# Reading a minibinder's interface with an Enterobacterales toxin

The target is a toxin from Enterobacterales.

Target sequence: MYKLSELADEDIYNIASYTIRHFGVTQAKLYHENLAKVFELLAKNPELGAECNWICSDIRRFQYKKHGIYYITLSNDILISRVLHQSIDIDVQDFPEHE

Starting minibinder sequence: NPPLSDAEKIAKIIKFIEDNEDVVKALIAPDPESDTPPDMLSIFTALAGGPISKNVLLRGFKKLLEIFGAKHLKAIIAAREAIIKKLAAQQ

Predicted complex (target, then binder):
Amino acid sequence: MYKLSELADEDIYNIASYTIRHFGVTQAKLYHENLAKVFELLAKNPELGAECNWICSDIRRFQYKKHGIYYITLSNDILISRVLHQSIDIDVQDFPEHE
Amino acid sequence: NPPLSDAEKIAKIIKFIEDNEDVVKALIAPDPESDTPPDMLSIFTALAGGPISKNVLLRGFKKLLEIFGAKHLKAIIAAREAIIKKLAAQQ
Repeated sequence: MYKLSELADEDIYNIASYTIRHFGVTQAKLYHENLAKVFELLAKNPELGAECNWICSDIRRFQYKKHGIYYITLSNDILISRVLHQSIDIDVQDFPEHE
Repeated sequence: NPPLSDAEKIAKIIKFIEDNEDVVKALIAPDPESDTPPDMLSIFTALAGGPISKNVLLRGFKKLLEIFGAKHLKAIIAAREAIIKKLAAQQ
């Protein structure tokens, strides 16, 4: 099971907006559907992402296409913290804290 | 606990591909925005629980070709070549 942070929801919306403008609605829908499949895969196999302890404890990163998926393992599921384009400077980004 | 053999690593990778065909298809599918091939080395390494040999890597790609065939042949070959090039550059 996976959950999305508020920031990750915004990230995904911005990706959809960009993809619609540059590649059309069909490609945006396909990318969104595939991204959801990747989130489910990470929830089942959290070890697939590399540890990113320098950002915060328990965070992992999985590269999908041009985006890094940042997620935290929770007791029963994962929290998708951010979905950031690979060109973005991670050091200046906010990551939501988990409870 | 001894480290996994190549055969055990191959078995884990093959089972992952068989159990997750739809998402594996998404991972290897060409991206109109990106020239970057999928990083199957990182995925296979994580599944194996550690470093993998060239033999393990190539057996993983053989399985991808068996399941996805000609529909994704171009993308699978590109991903394999990028990884081989990356491994050669690390020496």

Every structure and effect described here comes from computer prediction, and none is confirmed by experiment.

## Round 1: p.Val23Gly

What's the verdict on p.Val23Gly, in the binder's second helix? Very favourable: predicted binding improves greatly over the starting design.

Val23 rests against the target's Lys37, Val38 and Leu41, whereas glycine only grazes Lys37 and Leu41. Nearby, binder Leu27 now reaches target Leu41, binder Phe16 reaches target Asn45, and the backbone hydrogen bond of binder Ala26 moves from target Lys65 to Tyr64. Removing the branched side chain probably lets the helix settle closer to the target. This variant becomes the working design.

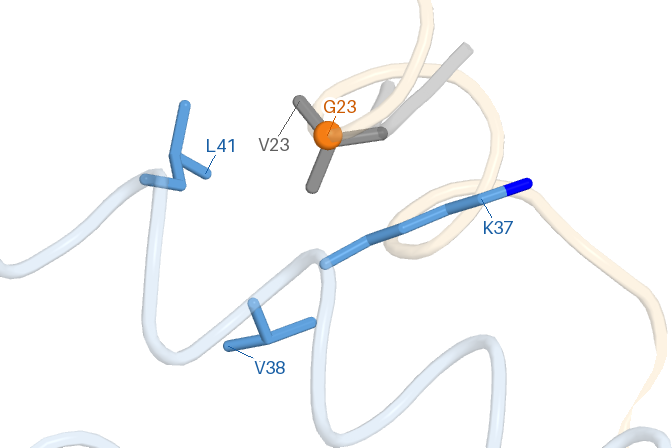
The p.Val23Gly site, with the old side chain in gray, the new residue in orange, and target Lys37, Val38 and Leu41 in blue. Here and below, any dashes link polar atoms that lie close in one sampled model; the discussion ignores those that don't recur across predictions.

## Round 2: p.Leu47Ala

Does p.Leu47Ala, in the third helix, render the binder less effective at binding the target? No, it is predicted to be about equally effective.

Leu47 leans on target Leu48, while alanine makes no lasting contact. Elsewhere, binder Asn20 gains a hydrogen bond to target Asn45, and binder Ser34 meets target Lys66. Either the contact between the leucines is worth little or these gains offset its loss. The working design keeps Leu47.

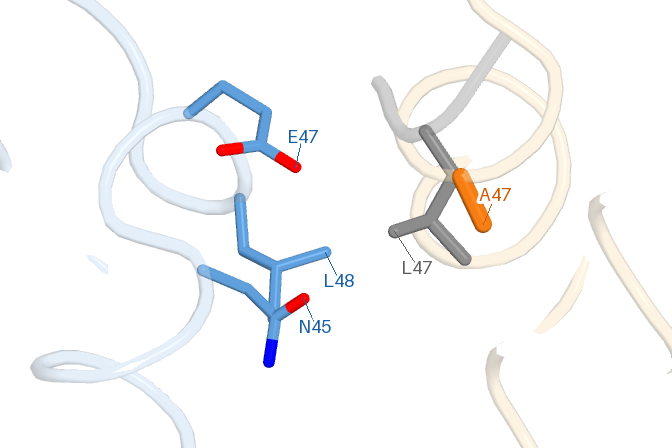
The p.Leu47Ala swap beside target Asn45, Glu47 and Leu48.

## Round 3: p.Asp31Glu

Before p.Asp31Glu goes on an order sheet, does this loop swap hurt binding to the target? Yes, predicted binding suffers.

Both acidic side chains lie against target Lys65, but glutamate is one carbon longer. Further along the binder's loop, Pro32 picks up target Gln27, while Glu33 loses its hydrogen bond to target Tyr18. The swap may shift the loop unfavourably even though the charge is conserved. Asp31 stays.

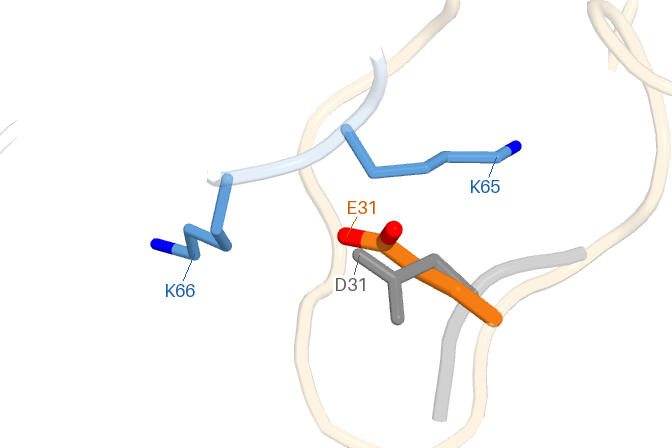
The p.Asp31Glu swap with target Lys65 and Lys66.

## Round 4: p.Leu27Trp

Following p.Leu27Trp, in the second helix, how does the binder compare with the working design? It is predicted to bind far worse.

Leu27 nestles among the target's Leu41, Phe62 and Tyr64, a hydrophobic patch spanning a helix and a strand. Tryptophan keeps the backbone hydrogen bond to target Lys65 but touches only Phe62 within that patch. Binder Asp22 and Ala46 also lose contacts, and binder Glu33 loses its bond to target Tyr18. Such scattered losses suggest that the large ring props the interface apart. Leu27 is retained.

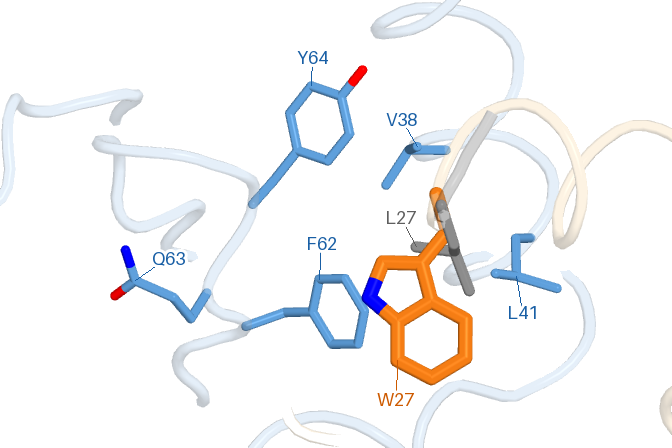
The p.Leu27Trp swap among target Val38, Leu41, Phe62, Gln63 and Tyr64.

## Round 5: p.Ile28Phe

If the p.Ile28Phe variant were made, would it lose grip on the target? No, its grip is predicted to tighten considerably.

At this position, at the end of the second helix, either residue merely brushes target Lys65, so direct contact does not explain the gain. The changes appear in the binder's following loop: Pro32 meets target Gln27, Glu33 makes a backbone hydrogen bond to target Lys66, and Ser34 rests on that same lysine. The aromatic ring may help position the loop from within the binder. Phe28 joins Gly23 in the working design.

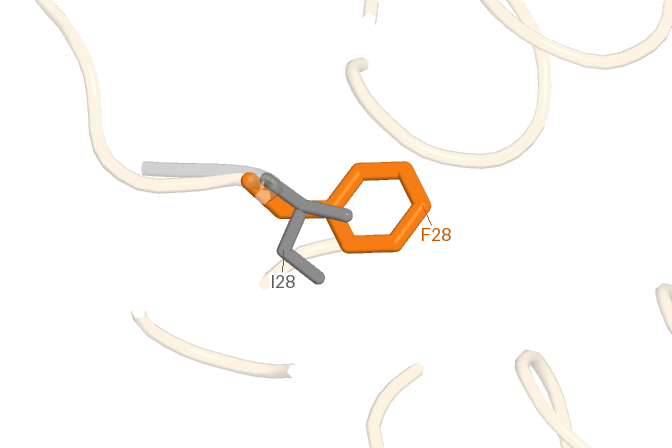
The p.Ile28Phe swap, with no target residue close enough to be drawn.

## Round 6: p.Ile77Glu

What's the verdict on p.Ile77Glu, in the fourth helix? Neutral, with predicted binding essentially unchanged.

Neither isoleucine nor glutamate holds any steady contact with the target. Trading a hydrophobic side chain for a charged one is a big chemical change, but here it seems too remote from the interface to matter. The working design keeps Ile77.

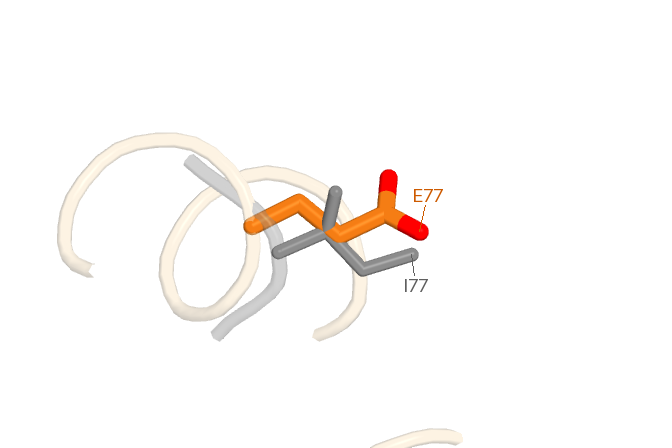
The p.Ile77Glu swap, with no target residue near enough to show.

## Round 7: p.Ile84Leu

Does p.Ile84Leu make the binder less effective? No, it is expected to bind about as well.

This swap moves the branch point of a hydrophobic side chain further along the fourth helix. Neither form engages the target, so the difference in shape presumably has little to act on. Ile84 stays.

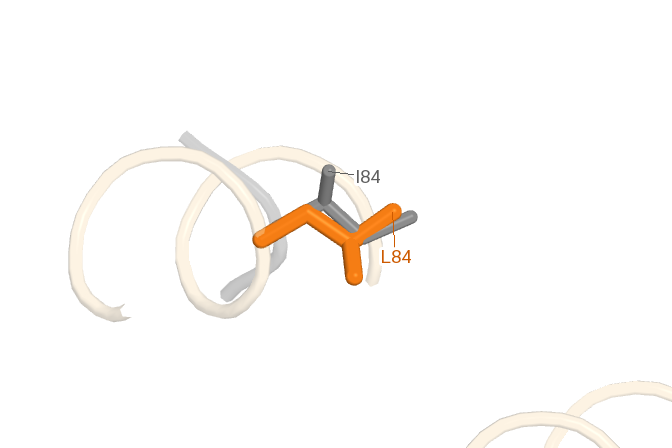
The p.Ile84Leu swap, with no target residue within drawing range.

## Round 8: p.Ser34Asp

Suppose the loop swap p.Ser34Asp is up for ordering: does it hurt binding? No, it is essentially neutral in the prediction.

Ser34 touches target Lys66, and aspartate touches both Lys65 and Lys66. A negative charge beside two lysines looks attractive, but water competes for exposed charges, which may be why the added contact brings no clear benefit. The swap is not carried forward.

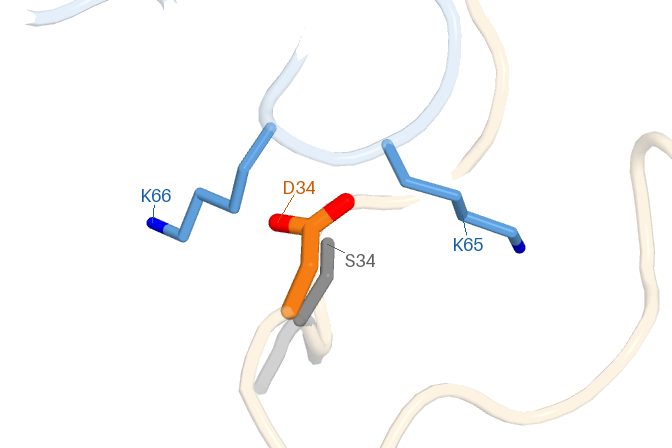
The p.Ser34Asp swap next to target Lys65 and Lys66.

## Round 9: p.Leu47Val

With p.Leu47Val in place, how does the binder measure up to the working design? Its predicted binding is comparable.

Leucine sits against target Leu48, which the shorter valine hardly reaches. Together with the alanine result, this suggests that binder position 47 contributes little despite lying at the interface. Leu47 remains.

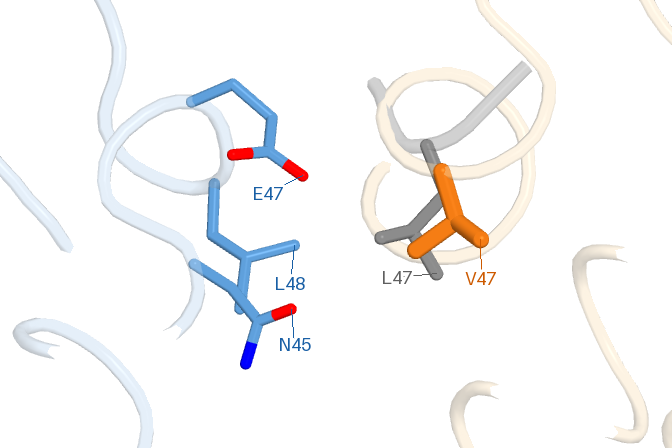
The p.Leu47Val swap beside target Asn45, Glu47 and Leu48.

## Round 10: p.Ile43Met

Would a binder carrying p.Ile43Met in its third helix lose grip on the target? Yes, its modelled grip loosens.

Both side chains contact target Leu48 and Phe62, but with methionine the nearby binder Ala46 loses touch with Leu48. Isoleucine is compact and branched, while methionine is longer and more flexible, and may seat the helix less snugly. Hydrophobic character alone appears insufficient here. The working design keeps Ile43.

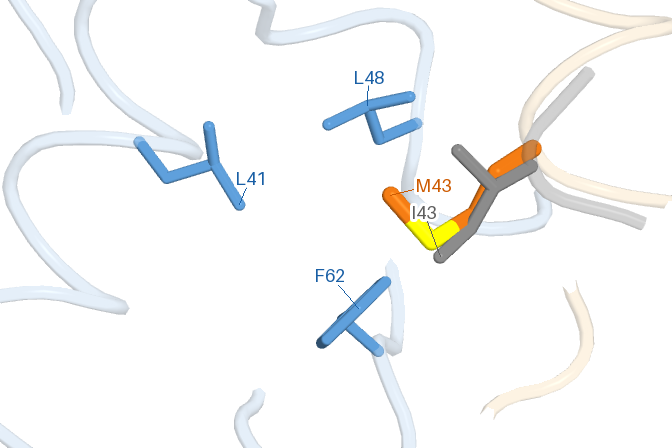
The p.Ile43Met swap with target Leu41, Leu48 and Phe62.

## Round 11: p.Lys62Glu

What's the verdict on p.Lys62Glu, in the binder's fourth helix? Neutral: computed binding stays about the same.

The swap reverses a charge, but neither residue has a steady partner on the target. As with binder positions 77 and 84, this helix appears to have little direct part in recognition. Lys62 is retained.

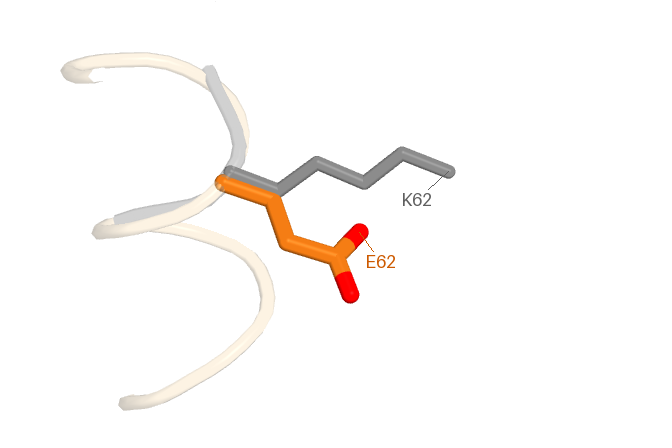
The p.Lys62Glu swap, with no target residue close enough to appear.

## Round 12: p.Phe16Lys

Does p.Phe16Lys, in the first helix, leave the binder less effective? No, it is predicted to bind about equally well.

Phe16 lies across target Leu41, Asn45 and Leu48. Lysine gives up that packing and forms a hydrogen bond to Asn45, which binder Leu47 now also touches. The new interactions may compensate for the missing ring, so two quite different chemistries come out level. The working design keeps Phe16.

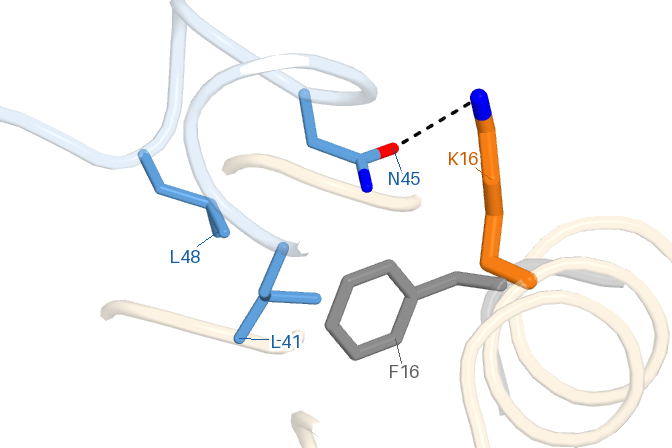
The p.Phe16Lys swap facing target Leu41, Asn45 and Leu48.

## Round 13: p.Asp31His

Before p.Asp31His is ordered, is there a cost to binding? No, the predicted effect is essentially neutral.

Histidine preserves aspartate's contact with target Lys65 and adds one with target Tyr31, while binder Glu33 loses its backbone hydrogen bond to target Lys66. A negative charge therefore seems unnecessary at binder position 31. Unlike glutamate in round 3, histidine spares the bond from Glu33 to target Tyr18, which may explain the difference. Asp31 stays.

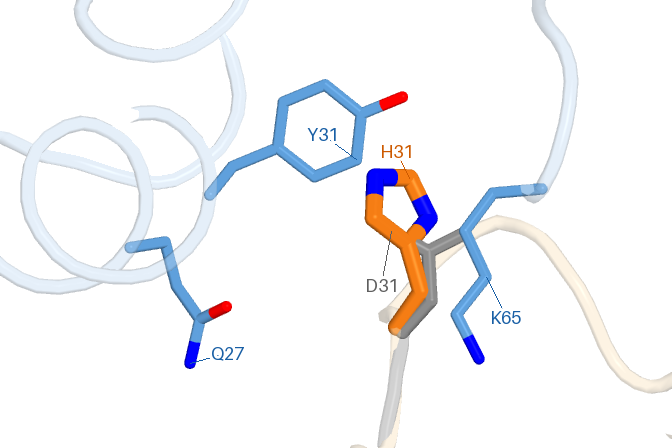
The p.Asp31His swap near target Gln27, Tyr31 and Lys65.

## Round 14: p.Ala26Gln

Following p.Ala26Gln, in the second helix, how does binding compare with that of the working design? It is predicted to be far worse.

Ala26 fits against target Asn34 and Lys37 and makes a backbone hydrogen bond to target Tyr64. Glutamine keeps all of this and adds a hydrogen bond to Asn34, although binder Asp22 loses contact with target Lys37. The contacts alone hardly explain so large a drop. Plausibly, the longer side chain crowds a spot where the two helices run close together. Ala26 remains.

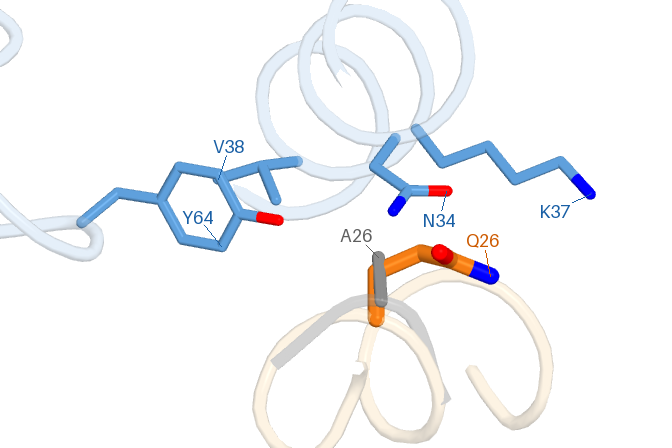
The p.Ala26Gln swap among target Asn34, Lys37, Val38 and Tyr64.

## Round 15: p.Ala46Leu

If the third helix carried p.Ala46Leu, would the binder lose grip? Yes, its grip is expected to loosen.

Alanine and leucine both touch target Glu47 and Leu48, so the extra bulk finds no new partner. Binder Leu47 also loses contact with target Leu48, but rounds 2 and 9 suggest that this alone costs little. More likely, leucine fits awkwardly where a methyl group suffices. The working design keeps Ala46.

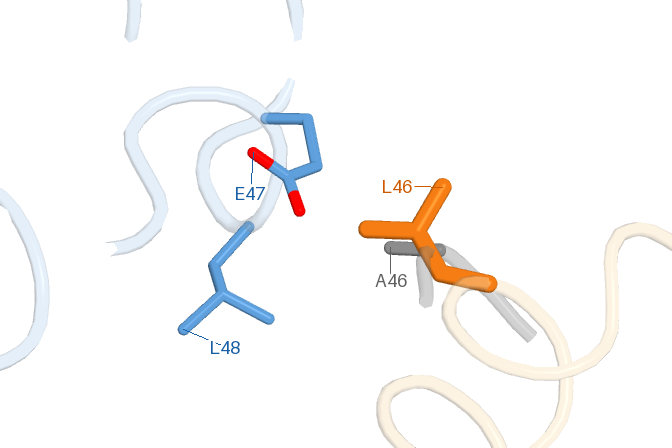
The p.Ala46Leu swap beside target Glu47 and Leu48.

## Round 16: p.Ala26Leu

What's the verdict on p.Ala26Leu? Strongly unfavourable, with much weaker predicted binding.

Leucine still meets target Asn34 and Lys37, but the backbone hydrogen bond to target Tyr64 disappears. Binder Asp22 parts from target Lys37, binder Leu27 from target Leu41, and binder Glu33 loses its backbone bond to target Lys66. Since polar glutamine and hydrophobic leucine both fare badly, size is the likeliest problem. Ala26 is retained.

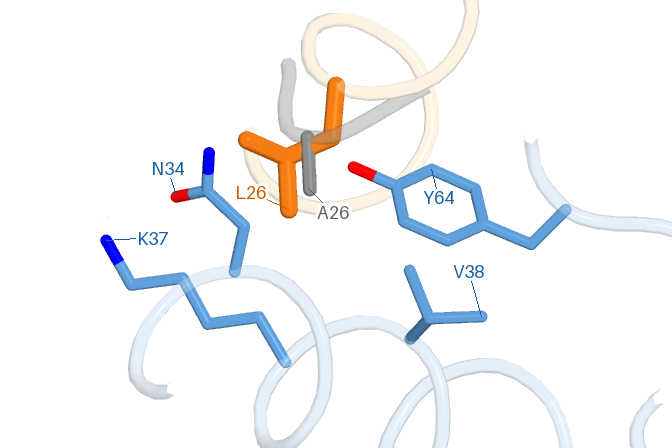
The p.Ala26Leu swap among target Asn34, Lys37, Val38 and Tyr64.

## Round 17: p.Phe16Tyr

Does p.Phe16Tyr render the binder less effective at binding the target? Yes, it is predicted to be far less effective.

Tyrosine touches target Leu41, Asn45 and Leu48, just as phenylalanine does. Binder Glu33 loses its backbone bond to target Lys66, but that also happens in the neutral round 13, so the contacts leave the drop unexplained. Perhaps the rigid ring forces its hydroxyl into an unsuitable spot, whereas flexible lysine can steer its polar tip toward a partner. Phe16 stays.

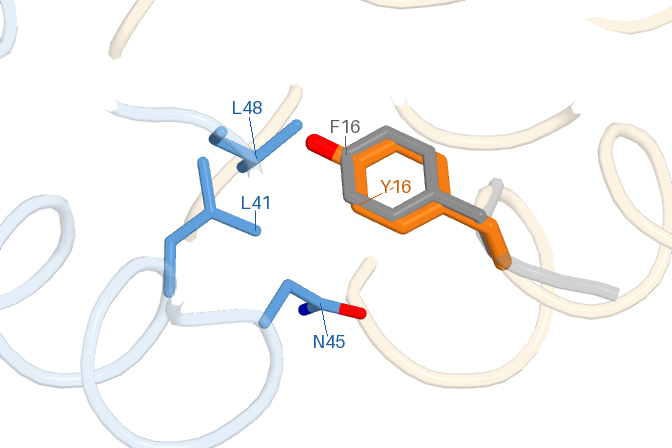
The p.Phe16Tyr swap facing target Leu41, Asn45 and Leu48.

## Round 18: p.Glu8Ala

Before p.Glu8Ala goes on the order sheet, does it hurt binding? No, it is predicted to be essentially neutral.

This position in the first helix has no stable contact with the target before or after the swap. The backbone bond from binder Glu33 to target Lys66 drops out again, further suggesting that it is dispensable by itself. The working design keeps Glu8.

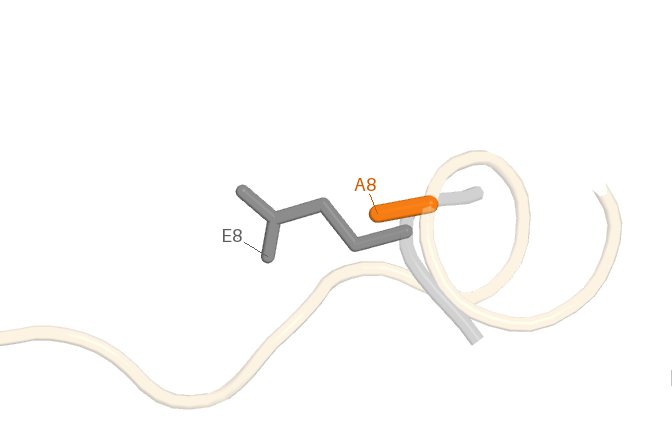
The p.Glu8Ala swap, with no target residue near enough to be drawn.

## The best design and what the target wants

The best design of the series carries p.Val23Gly and p.Ile28Phe. It is predicted to bind far better than the start, and its interface is modelled with confidence.

Final sequence: NPPLSDAEKIAKIIKFIEDNEDGVKALFAPDPESDTPPDMLSIFTALAGGPISKNVLLRGFKKLLEIFGAKHLKAIIAAREAIIKKLAAQQ

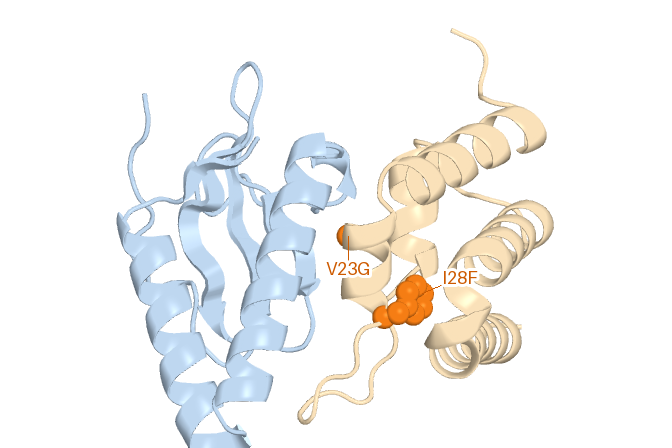
The whole final complex, with the target in pale blue, the binder in pale orange, and the p.Val23Gly and p.Ile28Phe sites as orange spheres.

The predictions favour a close fit over the target's hydrophobic Leu41, Leu48, Phe62 and Tyr64. Binder Leu27 and Ile43 cover this patch better than tryptophan and methionine, respectively. Binder Phe16 adds to that packing, and lysine can stand in for it, but tyrosine is heavily penalised. Around these anchors, small binder residues do best: glycine at 23 and alanine at 26 and 46.

Phenylalanine is favoured at binder position 28, possibly because it supports the loop that lays Pro32 and Glu33 against target Phe23. Backbone hydrogen bonds tie the binder to target Tyr64 and Lys65, and the bond from binder Glu33 to target Tyr18 looks worth preserving. The swaps tried at binder positions 8, 34, 47, 62, 77 and 84 make little difference. Above all, the predictions favour avoiding extra bulk at binder positions 23, 26, 27 and 46, even when a larger side chain offers another contact or hydrogen bond.